Interviewer: What is the target, and where does the binder sit?

Designer: It is a DUF5615 domain-containing protein from Alphaproteobacteria. The site combines a helical surface with an exposed strand, which pairs with strand 5 of an 85-residue minibinder.

Interviewer: The target sequence is: MTATRLRLSLVLDEGVPVSVGKAFQEAGHEVHWFNDVFTKGAPDPLVATVAQLNEWVLIALDGDMKQLAKSAGIGHRSFSKLSLIKLSCDETVAAARVRVCMSLIEHEWHNGVTNGADRCLFLEIGNSWIRSNR

The starting binder is: SPMLDFIRRVTGEEFDEIPEENTADLREYMKNEVGLEFSRAFLSKDGTLAGLVTDLDGIPWLAVVDIKGENIIIIYYPDLEEALQ

Here is the predicted structure of the unmutated complex.
């Protein structure tokens, strides 16, 4: 049987546990690891720019990245098309949260892509809730 | 009501359940415009929030939907099985 759901292509920001990336790979999604794409300490605007230009979903722990994605622009840049998953849960349980929420993440991605949204995914995953900004 | 108590606890808002016979238009709208199906629906007393009992691959969620003009914000809450009894 051929899987027909939409695959995500993701990049993990610095500091996101490897286990989170593995949870997405286990579900059949493509993962780009921070150290394969960036040098250590790459600034948030560079990471966001690369993710947006490649149409990758950025996974981040840091609230600064969420704020950057919400802003109208930084200098001459806009991150209005950047898809983001912000991990607002405890870092030690992030992979478990992602696994439990995988069907929900995929549902929101499918919705964003099929409706032609400018930003296809904007999720925040807490310990006991998930917020989707559509 | 166990569901109303659950919803108040997780959202901090007062809701009333929408009787099944009054859900047809909401069901069509949510399916077509939001991509959500539900078994039970609730409306906040101020009329601004919809609470929808959804099922995604066998996992029930309470989806609290807030439509602010062009923007849709959905907060999903788990662990409602006991309240559904």

What kind of evidence are we discussing?

Designer: Every structure here is predicted, and every binding outcome is inferred from those models without measurement. Each candidate makes one swap in the working design, meaning the best so far, and is compared with it.

Interviewer: Take P78V. This binder loop proline rests against target S128.

Designer: Valine is predicted to bind far worse. No reliable bound arrangement emerges, so contacts cannot say why; perhaps a side chain branched beside the backbone suits this loop poorly.

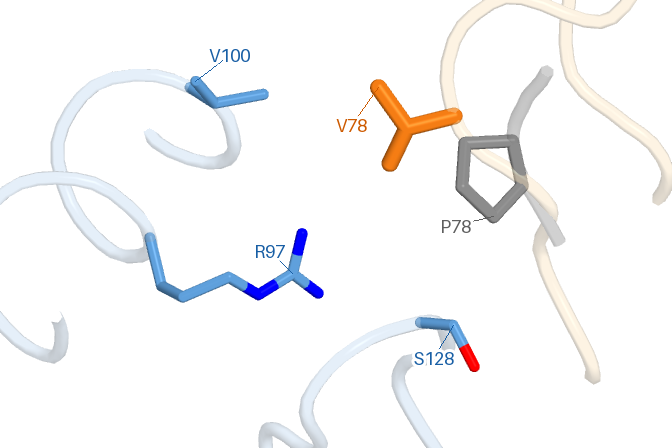
P78V overlaid on the earlier pose near target R97, V100 and S128, with the old side chain gray, the new one orange and target residues blue. These views use one predicted model apiece and draw its polar contacts as dashes; the description keeps to bonds found in a majority of the models.

Interviewer: What about P78H, replacing the same proline beside target S128?

Designer: Predicted binding is improved, and H78 enters the working design. Histidine trades the S128 contact for a hydrogen bond to target R97. Its ring nitrogen can accept a bond that neither proline nor valine offers, which probably explains the gain.

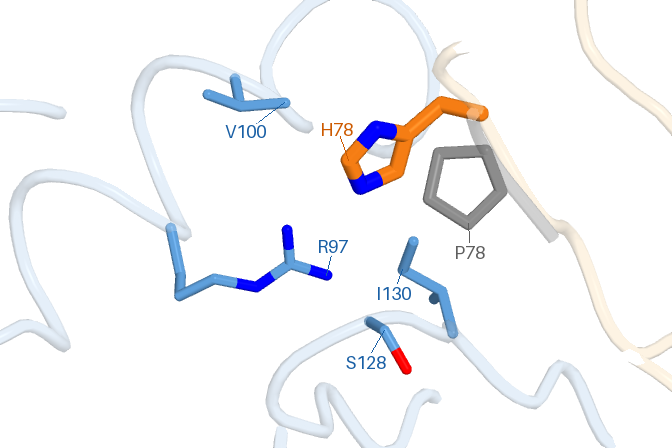
P78H with target R97, V100, S128 and I130.

Interviewer: On binder strand 5, Y76 lies against target L104 and E108, hydrogen-bonds to E108 and pairs its backbone with target I130. What does Y76G do?

Designer: It is expected to reduce affinity sharply, and the binder cannot be placed with confidence. Glycine removes the whole side chain and probably loosens the strand too.

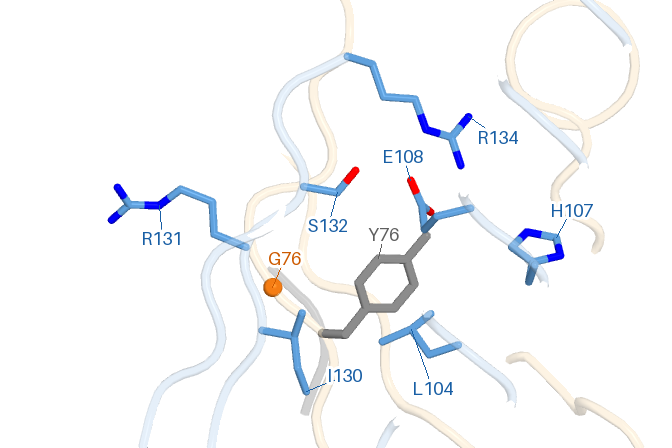
Y76G overlaid on the earlier pose near target L104, E108 and I130.

Interviewer: Its neighbor Y77 leans on target W129. How does Y77T fare?

Designer: It is predicted to impair binding severely, leaving no dependable pose. Threonine generally suits strands, so the likelier problem is losing a broad ring against the tryptophan.

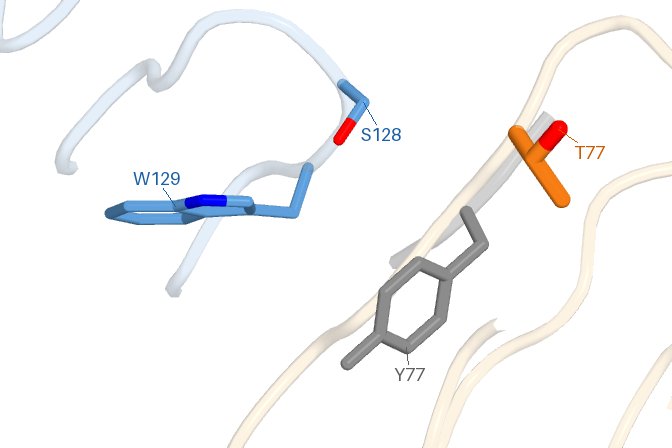
Y77T overlaid on the earlier pose beside target S128 and W129.

Interviewer: On the same strand, binder I74 pairs with the backbone of target S132 and touches target R134. What about I74F?

Designer: That candidate is predicted to bind worse. Phenylalanine keeps both contacts, but binder I75 loses its packing with target R131. The larger ring may disturb the fit of the adjoining strand.

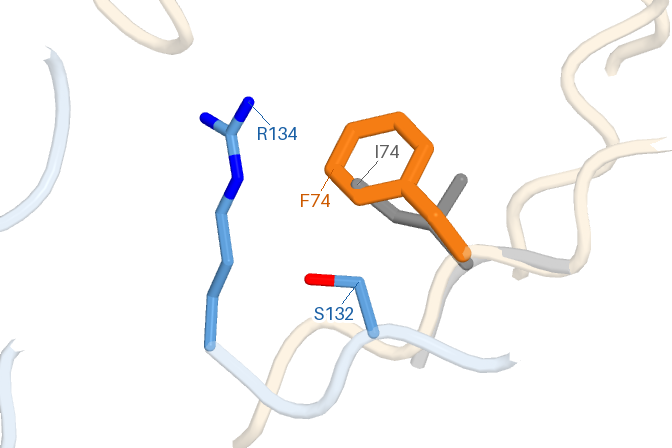
I74F with target S132 and R134.

Interviewer: Over on binder strand 3, L56 meets L104 and H107 on the target's helical surface. And L56M?

Designer: Predicted binding is about unchanged, so leucine stays. Methionine reaches the same residues, apparently supplying comparable nonpolar surface.

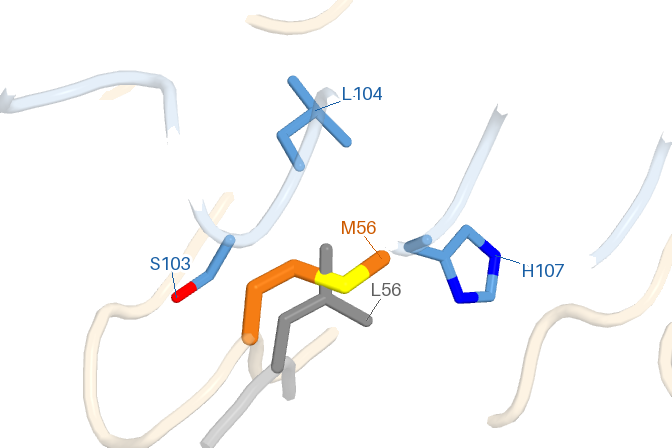
L56M with target S103, L104 and H107.

Interviewer: I74Q replaces the isoleucine that meets target S132 and R134. What happens?

Designer: Glutamine is predicted to be very harmful, and the model finds no trustworthy placement. A flexible polar side chain may lack both isoleucine's preference for strands and its fit against the arginine's hydrocarbon stem.

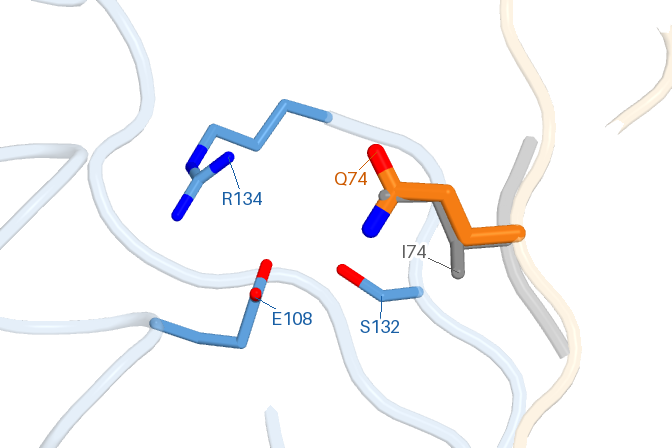
I74Q with target E108, S132 and R134.

Interviewer: And Y76V, at the tyrosine touching target L104, E108 and I130?

Designer: Predicted binding is greatly reduced, with no convincing complex. Valine favors strands, so strand preference alone seems insufficient. It lacks tyrosine's reach and hydroxyl group.

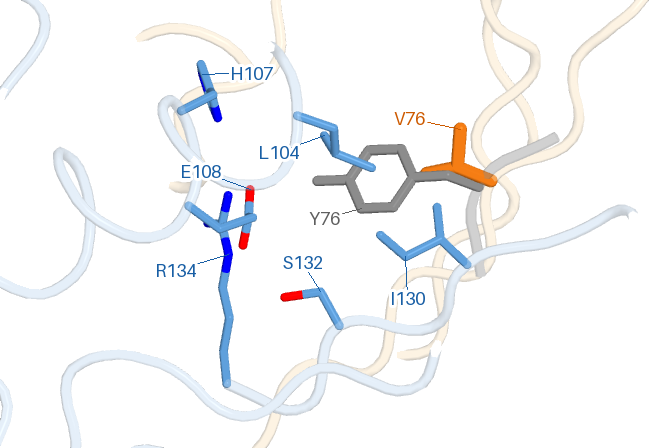
Y76V near target L104, E108 and I130.

Interviewer: Binder I73, also on strand 5, lies along target R131. How about I73Q?

Designer: The swap is expected to reduce affinity. Glutamine still touches R131, so the contacts do not explain the loss. Isoleucine may simply hold the strand in shape better.

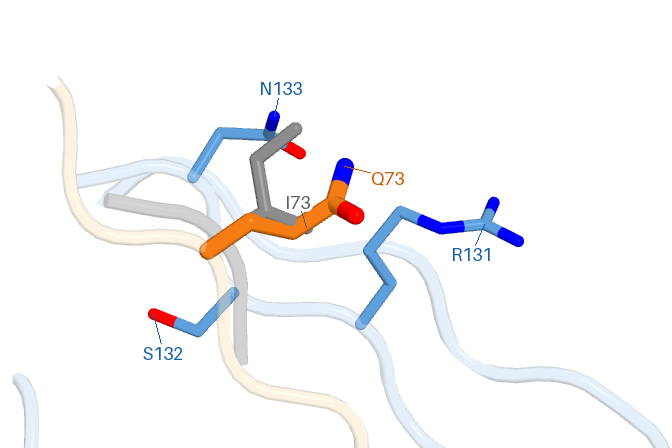
I73Q with target R131, S132 and N133.

Interviewer: Y76M puts methionine where tyrosine meets target L104, E108 and I130. What follows?

Designer: It is predicted to bind much worse. The binder shifts, with M76 now touching target R131 and N133 and making backbone bonds to target S132 and R134. Binder L56 leaves target L104, and binder D57 loses its links to target R5 and S103. Tyrosine may help set the register, meaning which residues pair across the strands.

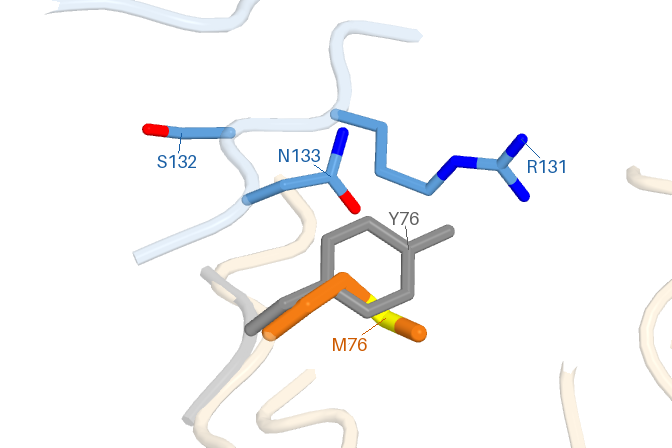
Y76M with the old binder overlaid on the new pose, near target R131, S132 and N133.

Interviewer: Binder loop residue L36 only grazes target H107 and R134. What does L36V do?

Designer: It is predicted to be harmless but no real gain, and is not kept. Valine just brushes R134, while binder Y76 gains a hydrogen bond to that arginine. An extra modelled bond need not improve the outcome.

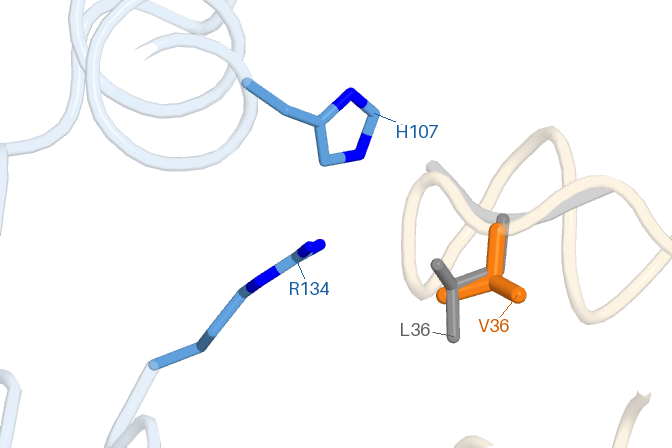
L36V with target H107 and R134.

Interviewer: What about I75K, where the binder's strand 5 isoleucine sits against target R131?

Designer: Lysine is expected to reduce affinity drastically, and the pose becomes uncertain. A positive charge beside the arginine could be repelled, and the branched nonpolar surface is gone as well.

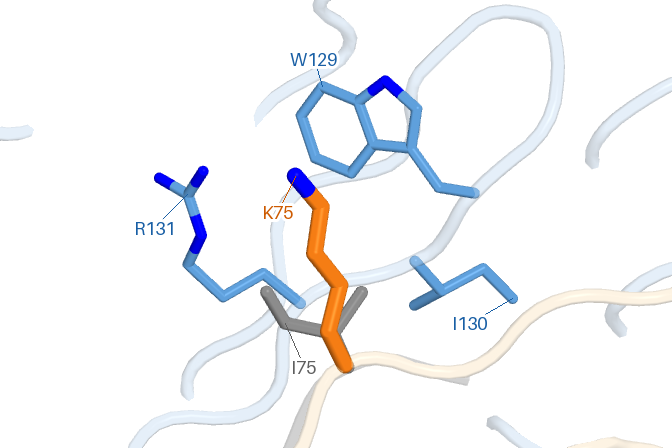
I75K with target W129, I130 and R131.

Interviewer: I74D puts an acid where isoleucine contacts target S132 and R134. How does that go?

Designer: Predicted binding is reduced. Aspartate forms a salt bridge with target R131 and a hydrogen bond to target N133, but in a shifted pose. Binder I73 replaces I72 as the backbone partner of target R134, and binder I75 pairs with target S132. Both I73 and I75 lose their packing with R131. The strand seems to slip by one residue, at a cost the new bonds do not repay.

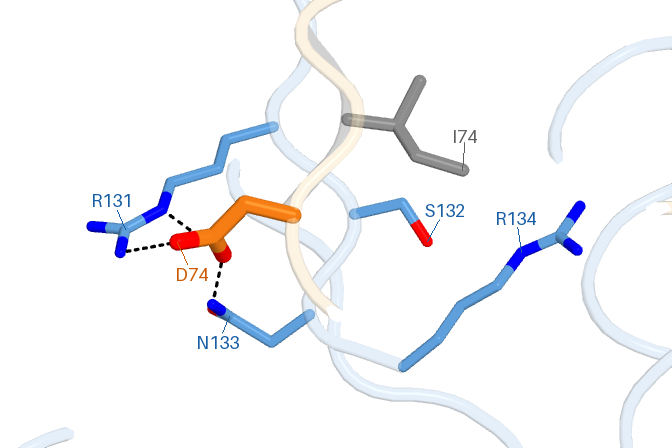
I74D with target R131, S132, N133 and R134.

Interviewer: In the working design, loop residue D57 has a salt bridge to target R5 and a hydrogen bond to target S103. And D57G?

Designer: Predicted binding is essentially unchanged, and aspartate stays. Glycine hardly reaches S103, but the backbone of binder L56 picks up a hydrogen bond to it. That may compensate, or the original polar contacts may contribute little.

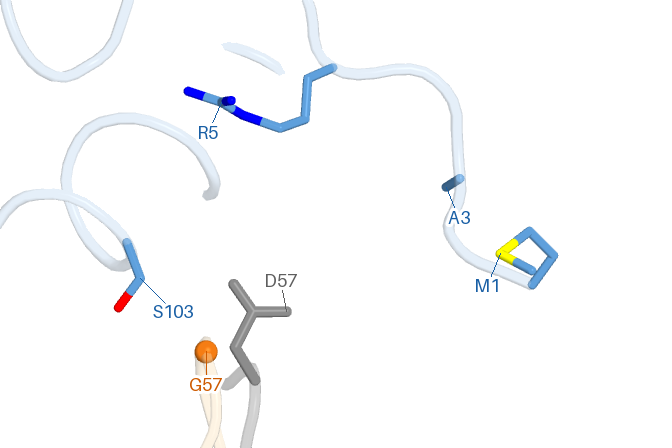
D57G with target M1, A3, R5 and S103.

Interviewer: How does Y76L compare with the tyrosine against target L104, E108 and I130?

Designer: Leucine is predicted to impair binding heavily. It keeps the L104 packing and I130 backbone bond but loses E108. Binder D55 gains contact with target S103, while binder D57 loses its bond there and binder L56 parts from L104. Together with glycine, valine and methionine, this suggests the site needs tyrosine's ring, its hydroxyl or both.

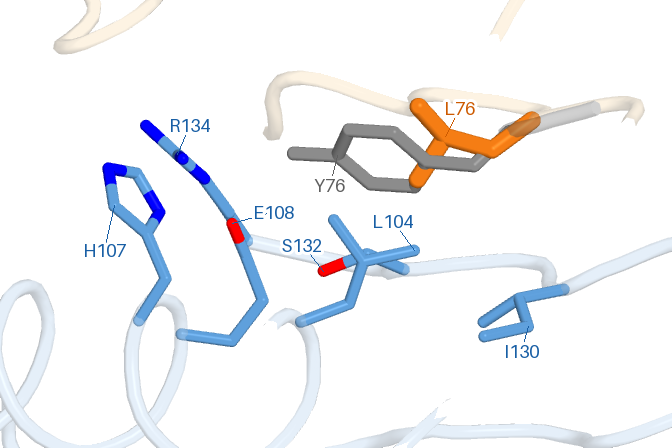
Y76L near target L104, E108 and I130.

Interviewer: And I73N, at the isoleucine lying along target R131?

Designer: Asparagine is predicted to be harmful. It exchanges that packing for a hydrogen bond to target N133, and binder D57 loses its salt bridge to target R5. As with glutamine, a polar amide may support this strand less well than isoleucine.

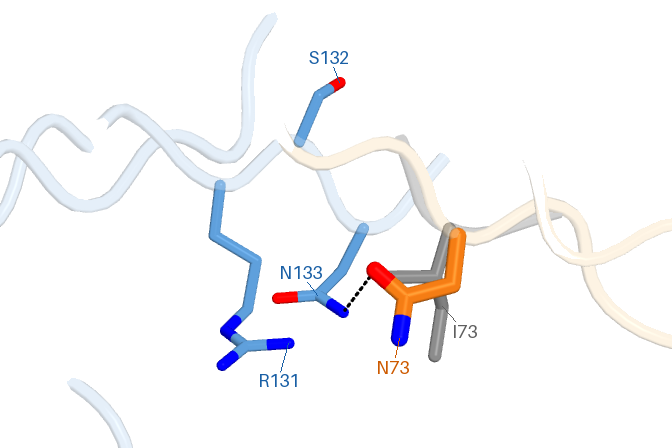
I73N with target R131, S132 and N133.

Interviewer: Binder I72, in the loop before strand 5, touches target R134 and bonds to its backbone. What about I72F?

Designer: This candidate is predicted to bind worse. Both contacts survive, yet binder I75 separates from target R131. The same loss accompanies I74F, hinting that extra bulk here disturbs packing farther along.

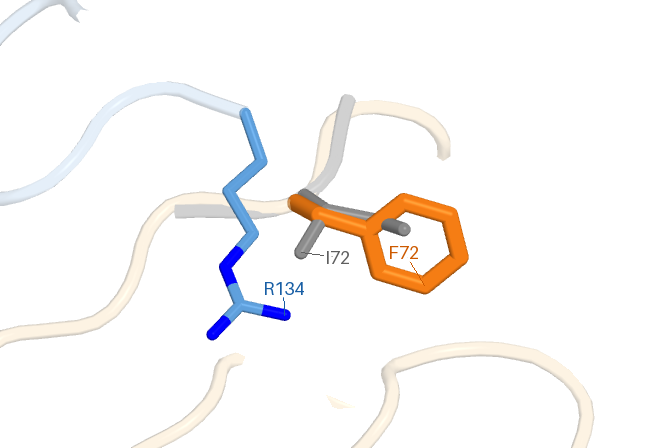
I72F beside target R134.

Interviewer: L56I changes the leucine against target L104 and H107. What is the result?

Designer: It is expected to enhance affinity, and I56 joins the working design. Isoleucine keeps both contacts and also packs against target S103. Since methionine makes little difference, the likely advantage is shape, with a branch nearer the backbone fitting this surface more closely.

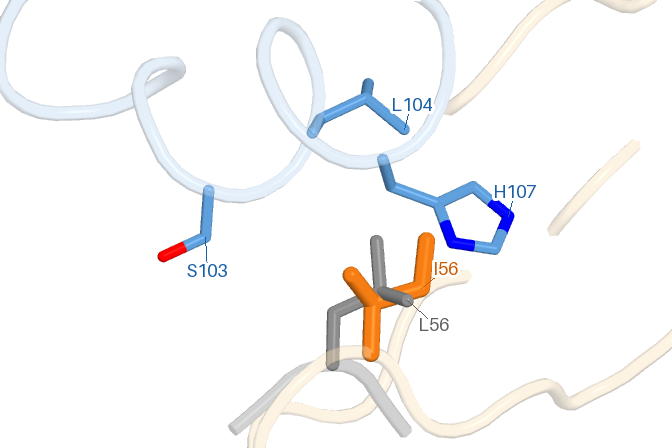
L56I with target S103, L104 and H107.

Interviewer: Which design comes out best overall?

Designer: P78H+L56I, which is predicted to bind far better than the start, with a confidently modelled interface. Its sequence is: SPMLDFIRRVTGEEFDEIPEENTADLREYMKNEVGLEFSRAFLSKDGTLAGLVTDIDGIPWLAVVDIKGENIIIIYYHDLEEALQ

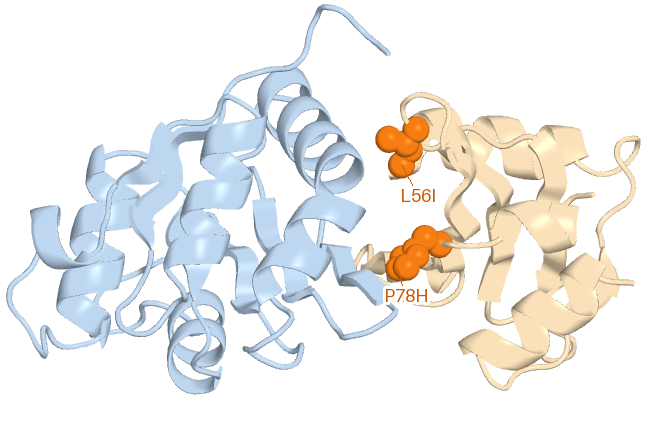
The whole final complex, with the target pale blue, the binder pale orange and the side chains of P78H+L56I as orange spheres.

Interviewer: So what does this target want from a binder?

Designer: The predictions favor a strand held in register, with binder positions 72, 74 and 76 pairing with the backbones of target R134, S132 and I130. They favor isoleucine from 72 through 75, beside the target's arginines, and tyrosines at 76 and 77, the first against target L104 and E108 and the second against target W129.

On the helical surface, they prefer isoleucine at binder 56 and a hydrogen-bonding histidine at 78, facing target R97. Binder W61 also rests on target C101, L104 and I130, though no swap tests it. Binder positions 36 and 57 tolerate the swaps tried.

The predictions argue against valine at binder 78, phenylalanine at 72 or 74, polar or charged side chains from 73 through 75, and nonaromatic replacements for either tyrosine. They favor preserving the strand's packing and register over gaining a polar contact at their expense.